# Side chains at the interface of a FlbT minibinder

A histidine on a loop, next to a largely nonpolar stretch of helices, marked the binding site on our target, the flagellar biosynthesis repressor FlbT from Rhodobacterales. Every structure and outcome here came from computer prediction, and none was measured in an experiment.

The target sequence: MALRLTLKPNEKIVINGCVIRNADRRQMLTIENHADIVRGVDLLDEGEAGSPVKNVYFFIQTALLTPAVRDELIPVIHKDLAKLVPVFHEEIGGHIFEAANHVSCRDFYKAMRALRPLIQYEARLLDMLQGKSDDAQVSAAAE

The starting minibinder, 63 residues long: QNSGRKYTEEGRRLIEEAAEKIENGDYKSRQELLDYAHERSGLSKNLFYDFFRLLYLRLYEFQ

The two are predicted to dock like this:
């Protein structure tokens, strides 16, 4: 029932869409009831969105955190999710449909959670592209 | 056994070249172009096509 959270000094956390920054000391909170909690590690900064999946994740995050633009973002989010559907094979692509369903229900927290595995997979693919295998001499020798 | 064969610089180059050729319509058979790139990439079919389609989206459809 209760969730215990340990916050590092100056850690940022989001609880039910409310952005909270811890002070300069380690703190422990007990959350007595259900709350939608996003740890700071699961939040993207604007500069971190530089790939197709991260871009839509960031729009969903913005819809969660900024009610004023939420209704404008929902159709943009659905359009961007639809562009991603044909990109990934079925086993990976299922995360997109789950996220879309949550966006339709205005549950942006669950939509973000649904996309986390896809973000991790996209990061792996982009590491391959951006030169985690860019030592061509080593890679060629492996052939 | 694709898990034992690493993505290579040549494989990356072939995938990028295939994406460019497809964007420009510079091919006689799309399937043959992609089959050639897939076989030389050393990647499993699912990983190759996910990679190719993500690259294509990023280059030509993602702002």
């Amino acid at each position: 029932m209760a969730l215990r959270l340990t916050l590092k000094p100056n850690e940022k956390i989001v609880i039910n869409g409310c952005v909270i920054r811890n002070a300069d000391r380690r703190q422990m909170l007990t959350i007595e009831n259900h709350a939608d909690i996003v740890r700071g590690v699961d939040l993207l900064d604007e500069g971190e969105a530089g790939s197709p999946v991260k871009n839509v994740y960031f729009f969903i995050q913005t819809a969660l955190l900024t009610p004023a633009v939420r209704d404008e973002l929902i159709p943009v989010i659905h359009k961007d999710l639809a562009k991603l559907v044909p990109v990934f094979h079925e086993e990976i692509g299922g995360h997109i449909f789950e996220a879309a369903n949550h966006v339709s229900c205005r549950d942006f927290y669950k939509a973000m959670r649904a996309l986390r595995p896809l973000i991790q997979y996209e990061a792996r693919l982009l590491d391959m592209l951006q030169g985690k295998s860019d030592d061509a001499q080593v890679s060629a020798a492996a052939e | 056994q694709n898990s034992g064969r690493k993505y290579t610089e040549e494989g990356r180059r072939l995938i990028e070249e295939a994406a460019e050729k497809i964007e420009n319509g510079d091919y006689k058979s799309r399937q043959e172009l992609l089959d050639y790139a897939h076989e030389r990439s050393g990647l499993s079919k699912n990983l190759f096509y996910d990679f190719f389609r993500l690259l294509y989206l990023r280059l030509y459809e993602f702002q």

That histidine was H89, and the binder approached it with its third helix. The same helix ran past target V87 and P52 and lay against the target helix bearing Y121, L125, M128 and L129. From the side, binder Y7 in a loop and R12 in helix 1 reached target M128 and L129, respectively. Each variant was made from the running best, initially this starting design, and compared with it.

## R53V

R53V scored far below the starting design. From binder helix 3, the arginine had hydrogen-bonded to the backbone of target P86 and V87 while resting against V87. Valine has neither that reach nor any side-chain hydrogen-bond donor, which probably explained the loss. The variant could not be placed reliably on the target and was set aside.

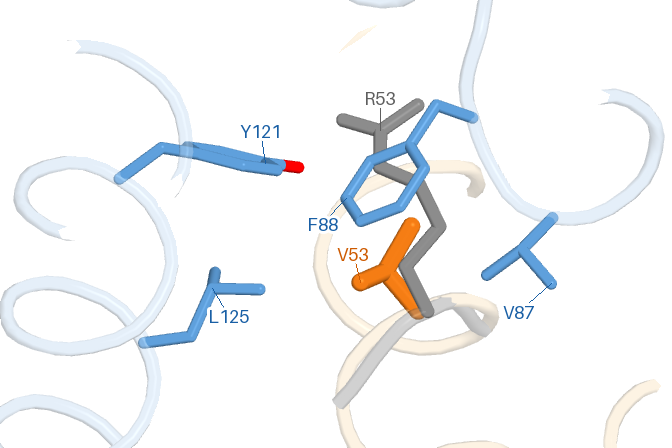
R53V with the old binder overlaid on the new pose, showing the old side chain in gray, the new in orange, and target V87, F88, Y121 and L125 in blue. Throughout, dashed lines are the polar contacts of just the one model drawn; the discussion ignores those that don't recur across predictions.

## L57F

L57F was expected to enhance affinity greatly. The leucine, one turn further along binder helix 3, had touched target P52 and V87. Phenylalanine kept both and also reached K83 and L84, suggesting that its broad ring filled a nonpolar space that leucine had only partly occupied. This variant became the running best.

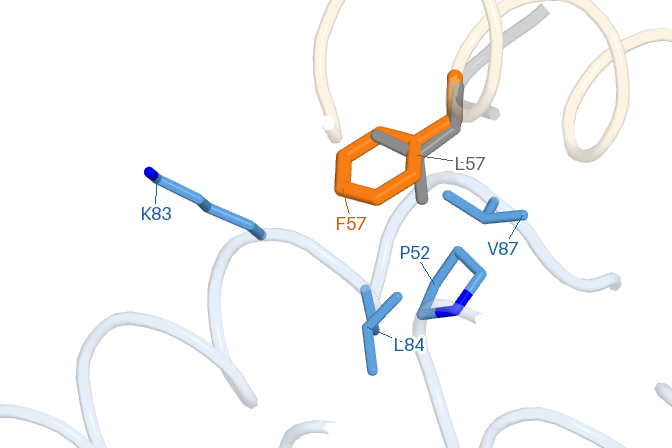
L57F among target P52, K83, L84 and V87.

## D50I

D50I was predicted to be severely damaging. The aspartate in binder helix 3 had nestled against target F88, H89 and Y121, forming hydrogen bonds with the H89 backbone and the side chains of H89 and Y121. With isoleucine, no dependable binding arrangement emerged. A hydrocarbon side chain presumably left those polar target groups without a partner, and D50 stayed.

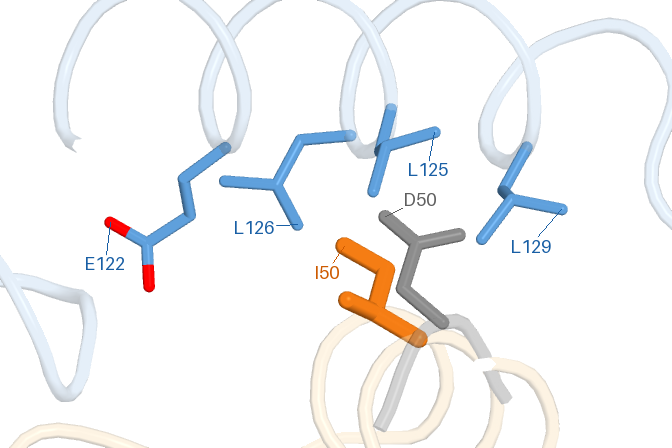
D50I with the old binder overlaid on the new pose, alongside target E122, L125, L126 and L129.

## F62V

With F62V, the design scored far below the running best. The phenylalanine, in the loop at the binder's C-terminal end, had covered target S51, P52 and N55, whereas valine made no lasting contact. The shorter side chain apparently could not span the gap, and in this background the loss seemed costly. The mutation was not kept.

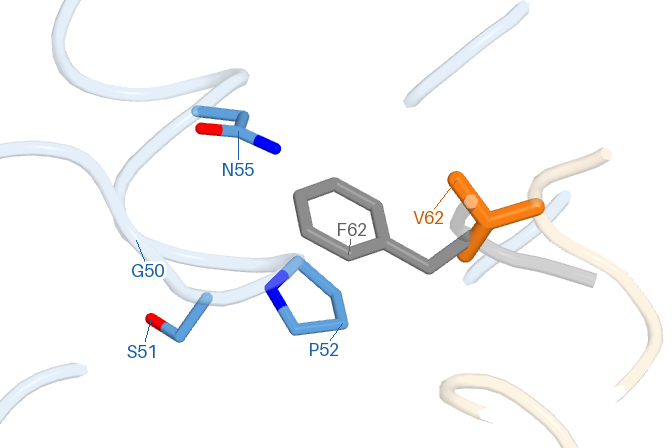
F62V near target G50, S51, P52 and N55.

## R58P

R58P was expected to reduce affinity sharply. The arginine in binder helix 3 had leaned on target P52 and L126, and proline held neither. The binder shifted: its F57 picked up target P86, but its Y7, L47 and L55 lost target M128, Y121 and L129, respectively. Proline lacks the backbone NH that a helix uses for hydrogen bonding, so it may have distorted the main binding helix. R58 remained.

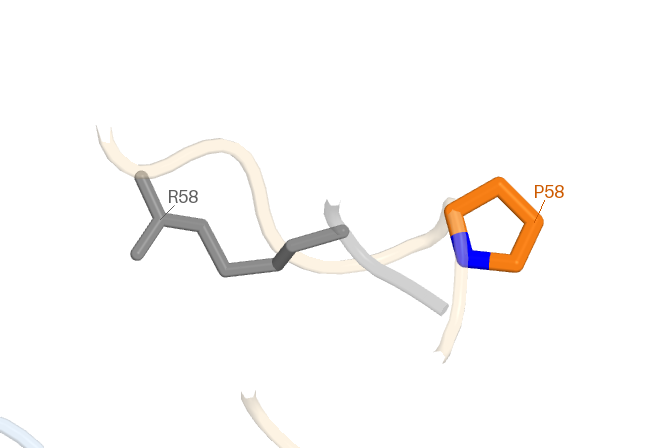
R58P with the old binder overlaid on the new pose and no target residue near enough to draw.

## R53L

R53L scored far below the running best and was dropped. Where the binder's arginine had bonded to the backbone of target P86 and V87, the leucine variant yielded no trustworthy placement. Leucine is longer than valine and better suited to a helix, yet it also fared badly. That pointed to arginine's hydrogen bonds as the likely missing ingredient.

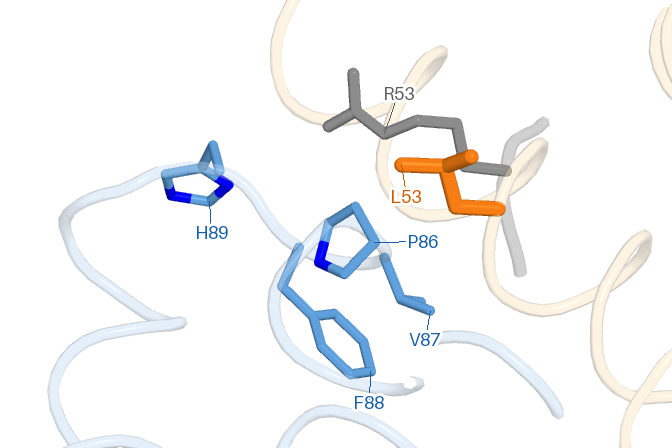
R53L beside target P86, V87, F88 and H89.

## Y7K

Y7K was predicted to be damaging. In the running best, this binder loop tyrosine lay against target M128, and its backbone hydrogen-bonded to target D135. Lysine maintained neither interaction. Binder T8 took up contact with M128, but binder L47 and L55 lost target Y121 and L129. A charged side chain seemed a poor match for this greasy patch, and the running best was unchanged.

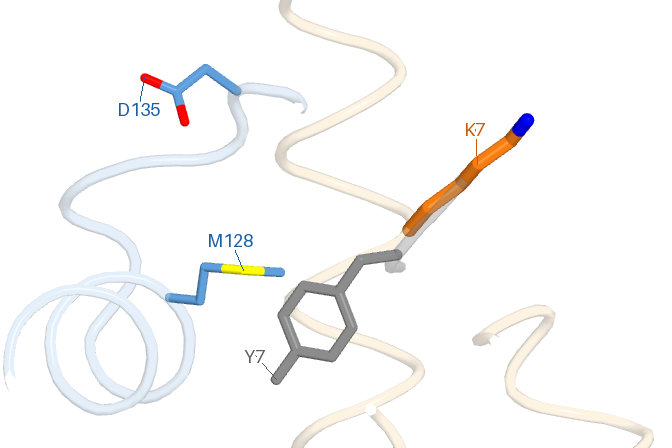
Y7K with target M128 and D135.

## F51A

F51A scored above the running best. The phenylalanine in binder helix 3 had pressed against target L125, M128 and L129, which alanine only grazed. Meanwhile binder I15 gained contact with target L129, while binder Y7 and L47 lost target M128 and Y121.

The contacts alone did not explain the gain. Perhaps the ring had crowded the interface, and removing it let the surrounding side chains settle. The running best now carried L57F+F51A.

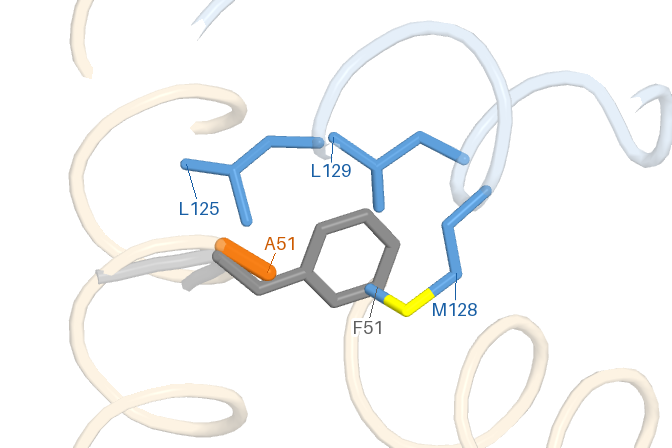
F51A facing target L125, M128 and L129.

## R53V in the L57F+F51A background

In this background, R53V was expected to reduce affinity greatly. Valine did touch target V87, F88 and L125, but the binder sat differently, and the arginine's hydrogen bonds to the backbone of target P86 and V87 were gone. Nonpolar contact appeared to be no substitute for directional bonds that may have held helix 3 in register. R53 was retained.

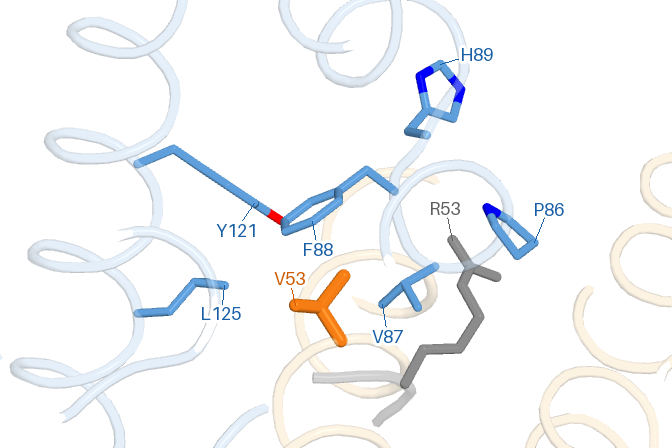
R53V amid target P86, V87, F88, H89, Y121 and L125.

## F62V in the L57F+F51A background

This time F62V was predicted to be tolerated, scoring about level with the running best. As before, valine gave up the binder tail's contacts with target S51, P52 and N55, so the local picture did not explain the different outcome. The two backgrounds differed only by F51A, which may have made the interface less reliant on the tail. With no gain on offer, F62 stayed.

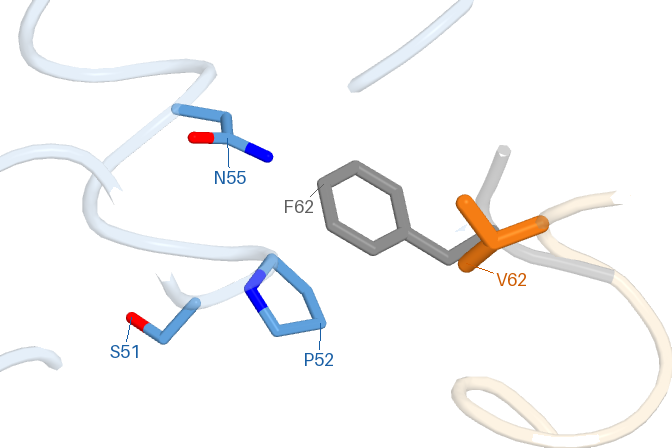
F62V next to target S51, P52 and N55.

## N46Y

N46Y left the expected affinity about the same. The asparagine, early in binder helix 3, had rested against target H89, and tyrosine did likewise. An aromatic ring can pair well with histidine, but here it found no additional partner and seemed to add little. It was not carried forward.

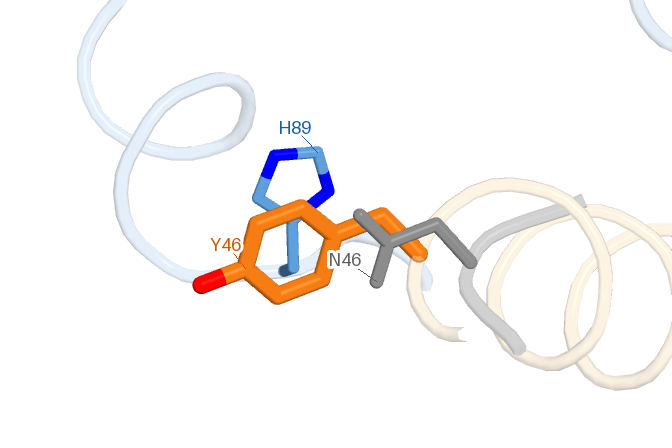
N46Y beside target H89.

## T8N

T8N scored about even with the running best. The threonine in the binder's N-terminal loop had touched target M128, while the more polar asparagine had no persistent partner on the target. This peripheral contact was probably worth little, and T8 was left in place.

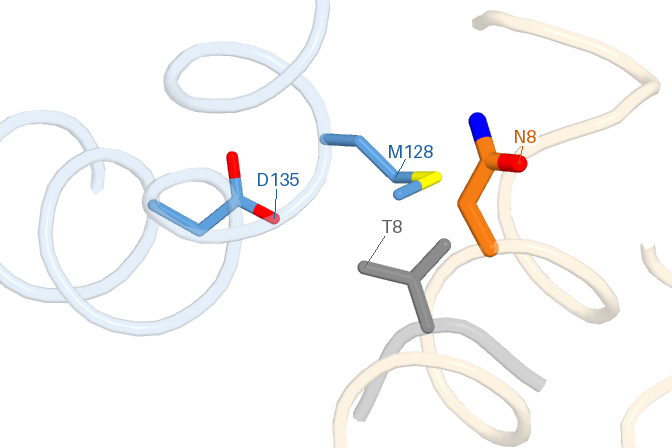
T8N near target M128 and D135.

## G4K

G4K was predicted to be tolerated, without benefit. Neither glycine nor lysine at this binder loop position engaged the target consistently. Although target D135 lay in the vicinity, the added positive charge formed no stable salt bridge, and the running best kept its glycine.

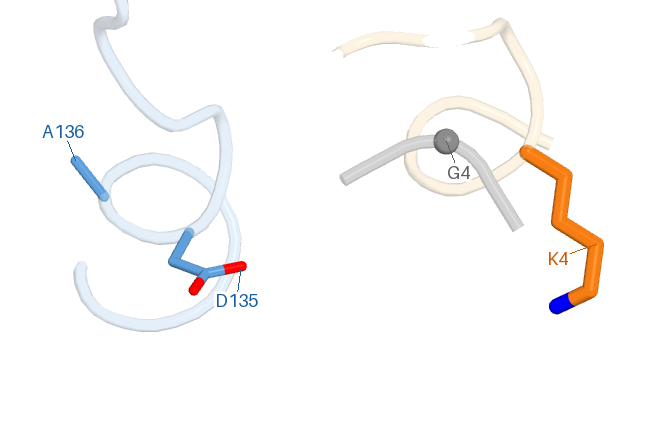
G4K with target D135 and A136.

## I15W

With I15W, affinity was expected to fall. The isoleucine in binder helix 1 had met target L129, and tryptophan reached both M128 and L129. Wider contact therefore did not make a better design. The bulky indole may have fitted awkwardly between the helices, although the contacts themselves revealed no cause. I15 remained.

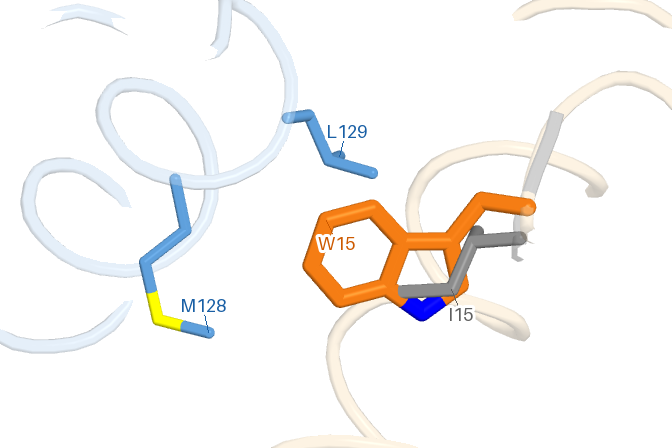
I15W against target M128 and L129.

## Y7L

Y7L was predicted to be advantageous. Since F51A, the tyrosine in this binder loop had lacked a stable hold on the target. Leucine settled against target M128 and L129, and binder L47 gained contact with target Y121 and L125. Taken with the earlier lysine result, this suggested that the methionine and leucine patch preferred a compact, nonpolar partner. The running best became L57F+F51A+Y7L.

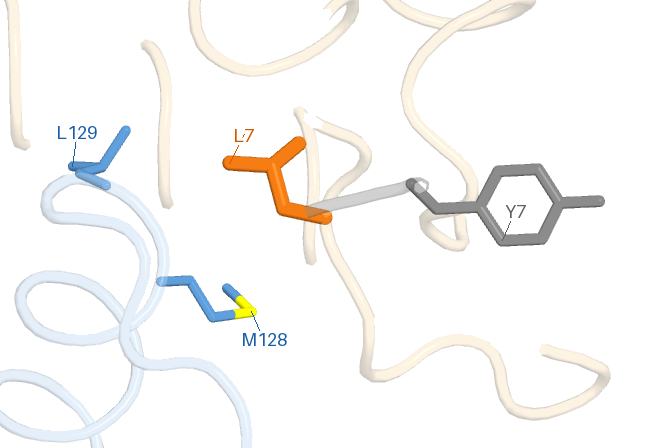
Y7L with the old binder overlaid on the new pose, beside target M128 and L129.

## R58L

R58L scored roughly the same as the running best. The arginine in binder helix 3 had contacted target P52 and L126, and leucine kept only P52. Neither the charge nor the L126 contact looked essential here, supporting the idea that proline's earlier penalty came from its effect on the backbone. The leucine was not adopted.

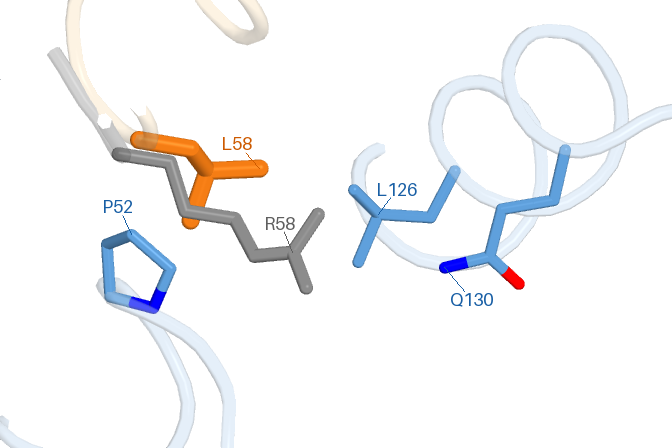
R58L near target P52, L126 and Q130.

## A37V

For A37V, the prediction was essentially no change. This position in binder helix 2 made no sustained contact with the target as either alanine or valine. Binder L55 lost its contact with target L129, apparently at little cost, and the running best stood.

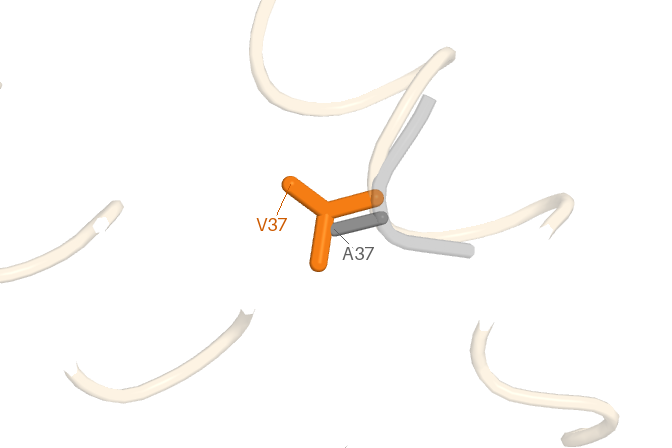
A37V, with no target residue close enough to be shown.

## The best design: Y7L+F51A+L57F

The best design overall carried Y7L+F51A+L57F. It scored far above the start, and its interface was predicted with confidence.

Its sequence: QNSGRKLTEEGRRLIEEAAEKIENGDYKSRQELLDYAHERSGLSKNLFYDAFRLLYFRLYEFQ

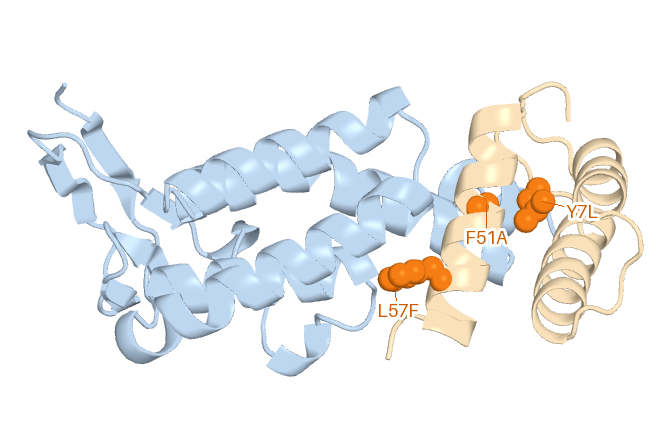
The whole final complex, with the target in pale blue, the binder in pale orange and the side chains of Y7L+F51A+L57F as orange spheres.

## What FlbT wanted from a binder

The predictions favored an unbroken third helix with polar anchors set among nonpolar contacts. Binder D50 hydrogen-bonded to target H89 and Y121, and binder R53 to the backbone of target P86 and V87. Every nonpolar replacement tried at those positions was predicted to be severely damaging. Nearby, binder L54 lay against target P52, V87, E122, L125 and L126, though no variant tested it.

The favored size of a nonpolar side chain depended on what it faced. Toward target P52, K83, L84 and V87, an aromatic ring at binder position 57 did much better than leucine. Around target M128 and L129, the predictions leaned toward less bulk on the binder: alanine over phenylalanine at 51, leucine over tyrosine at 7, and isoleucine over tryptophan at 15. Binder F62 was the safer choice near target P52 and N55, although it mattered only before F51A, and the mutations tried at binder positions 4, 8, 37 and 46 made little difference.

The choices to avoid in the binder, according to these predictions, were giving up the hydrogen bonds of D50 or R53, putting proline into the helix at 58, placing lysine at 7, and adding bulk opposite target M128 and L129 simply to touch more surface.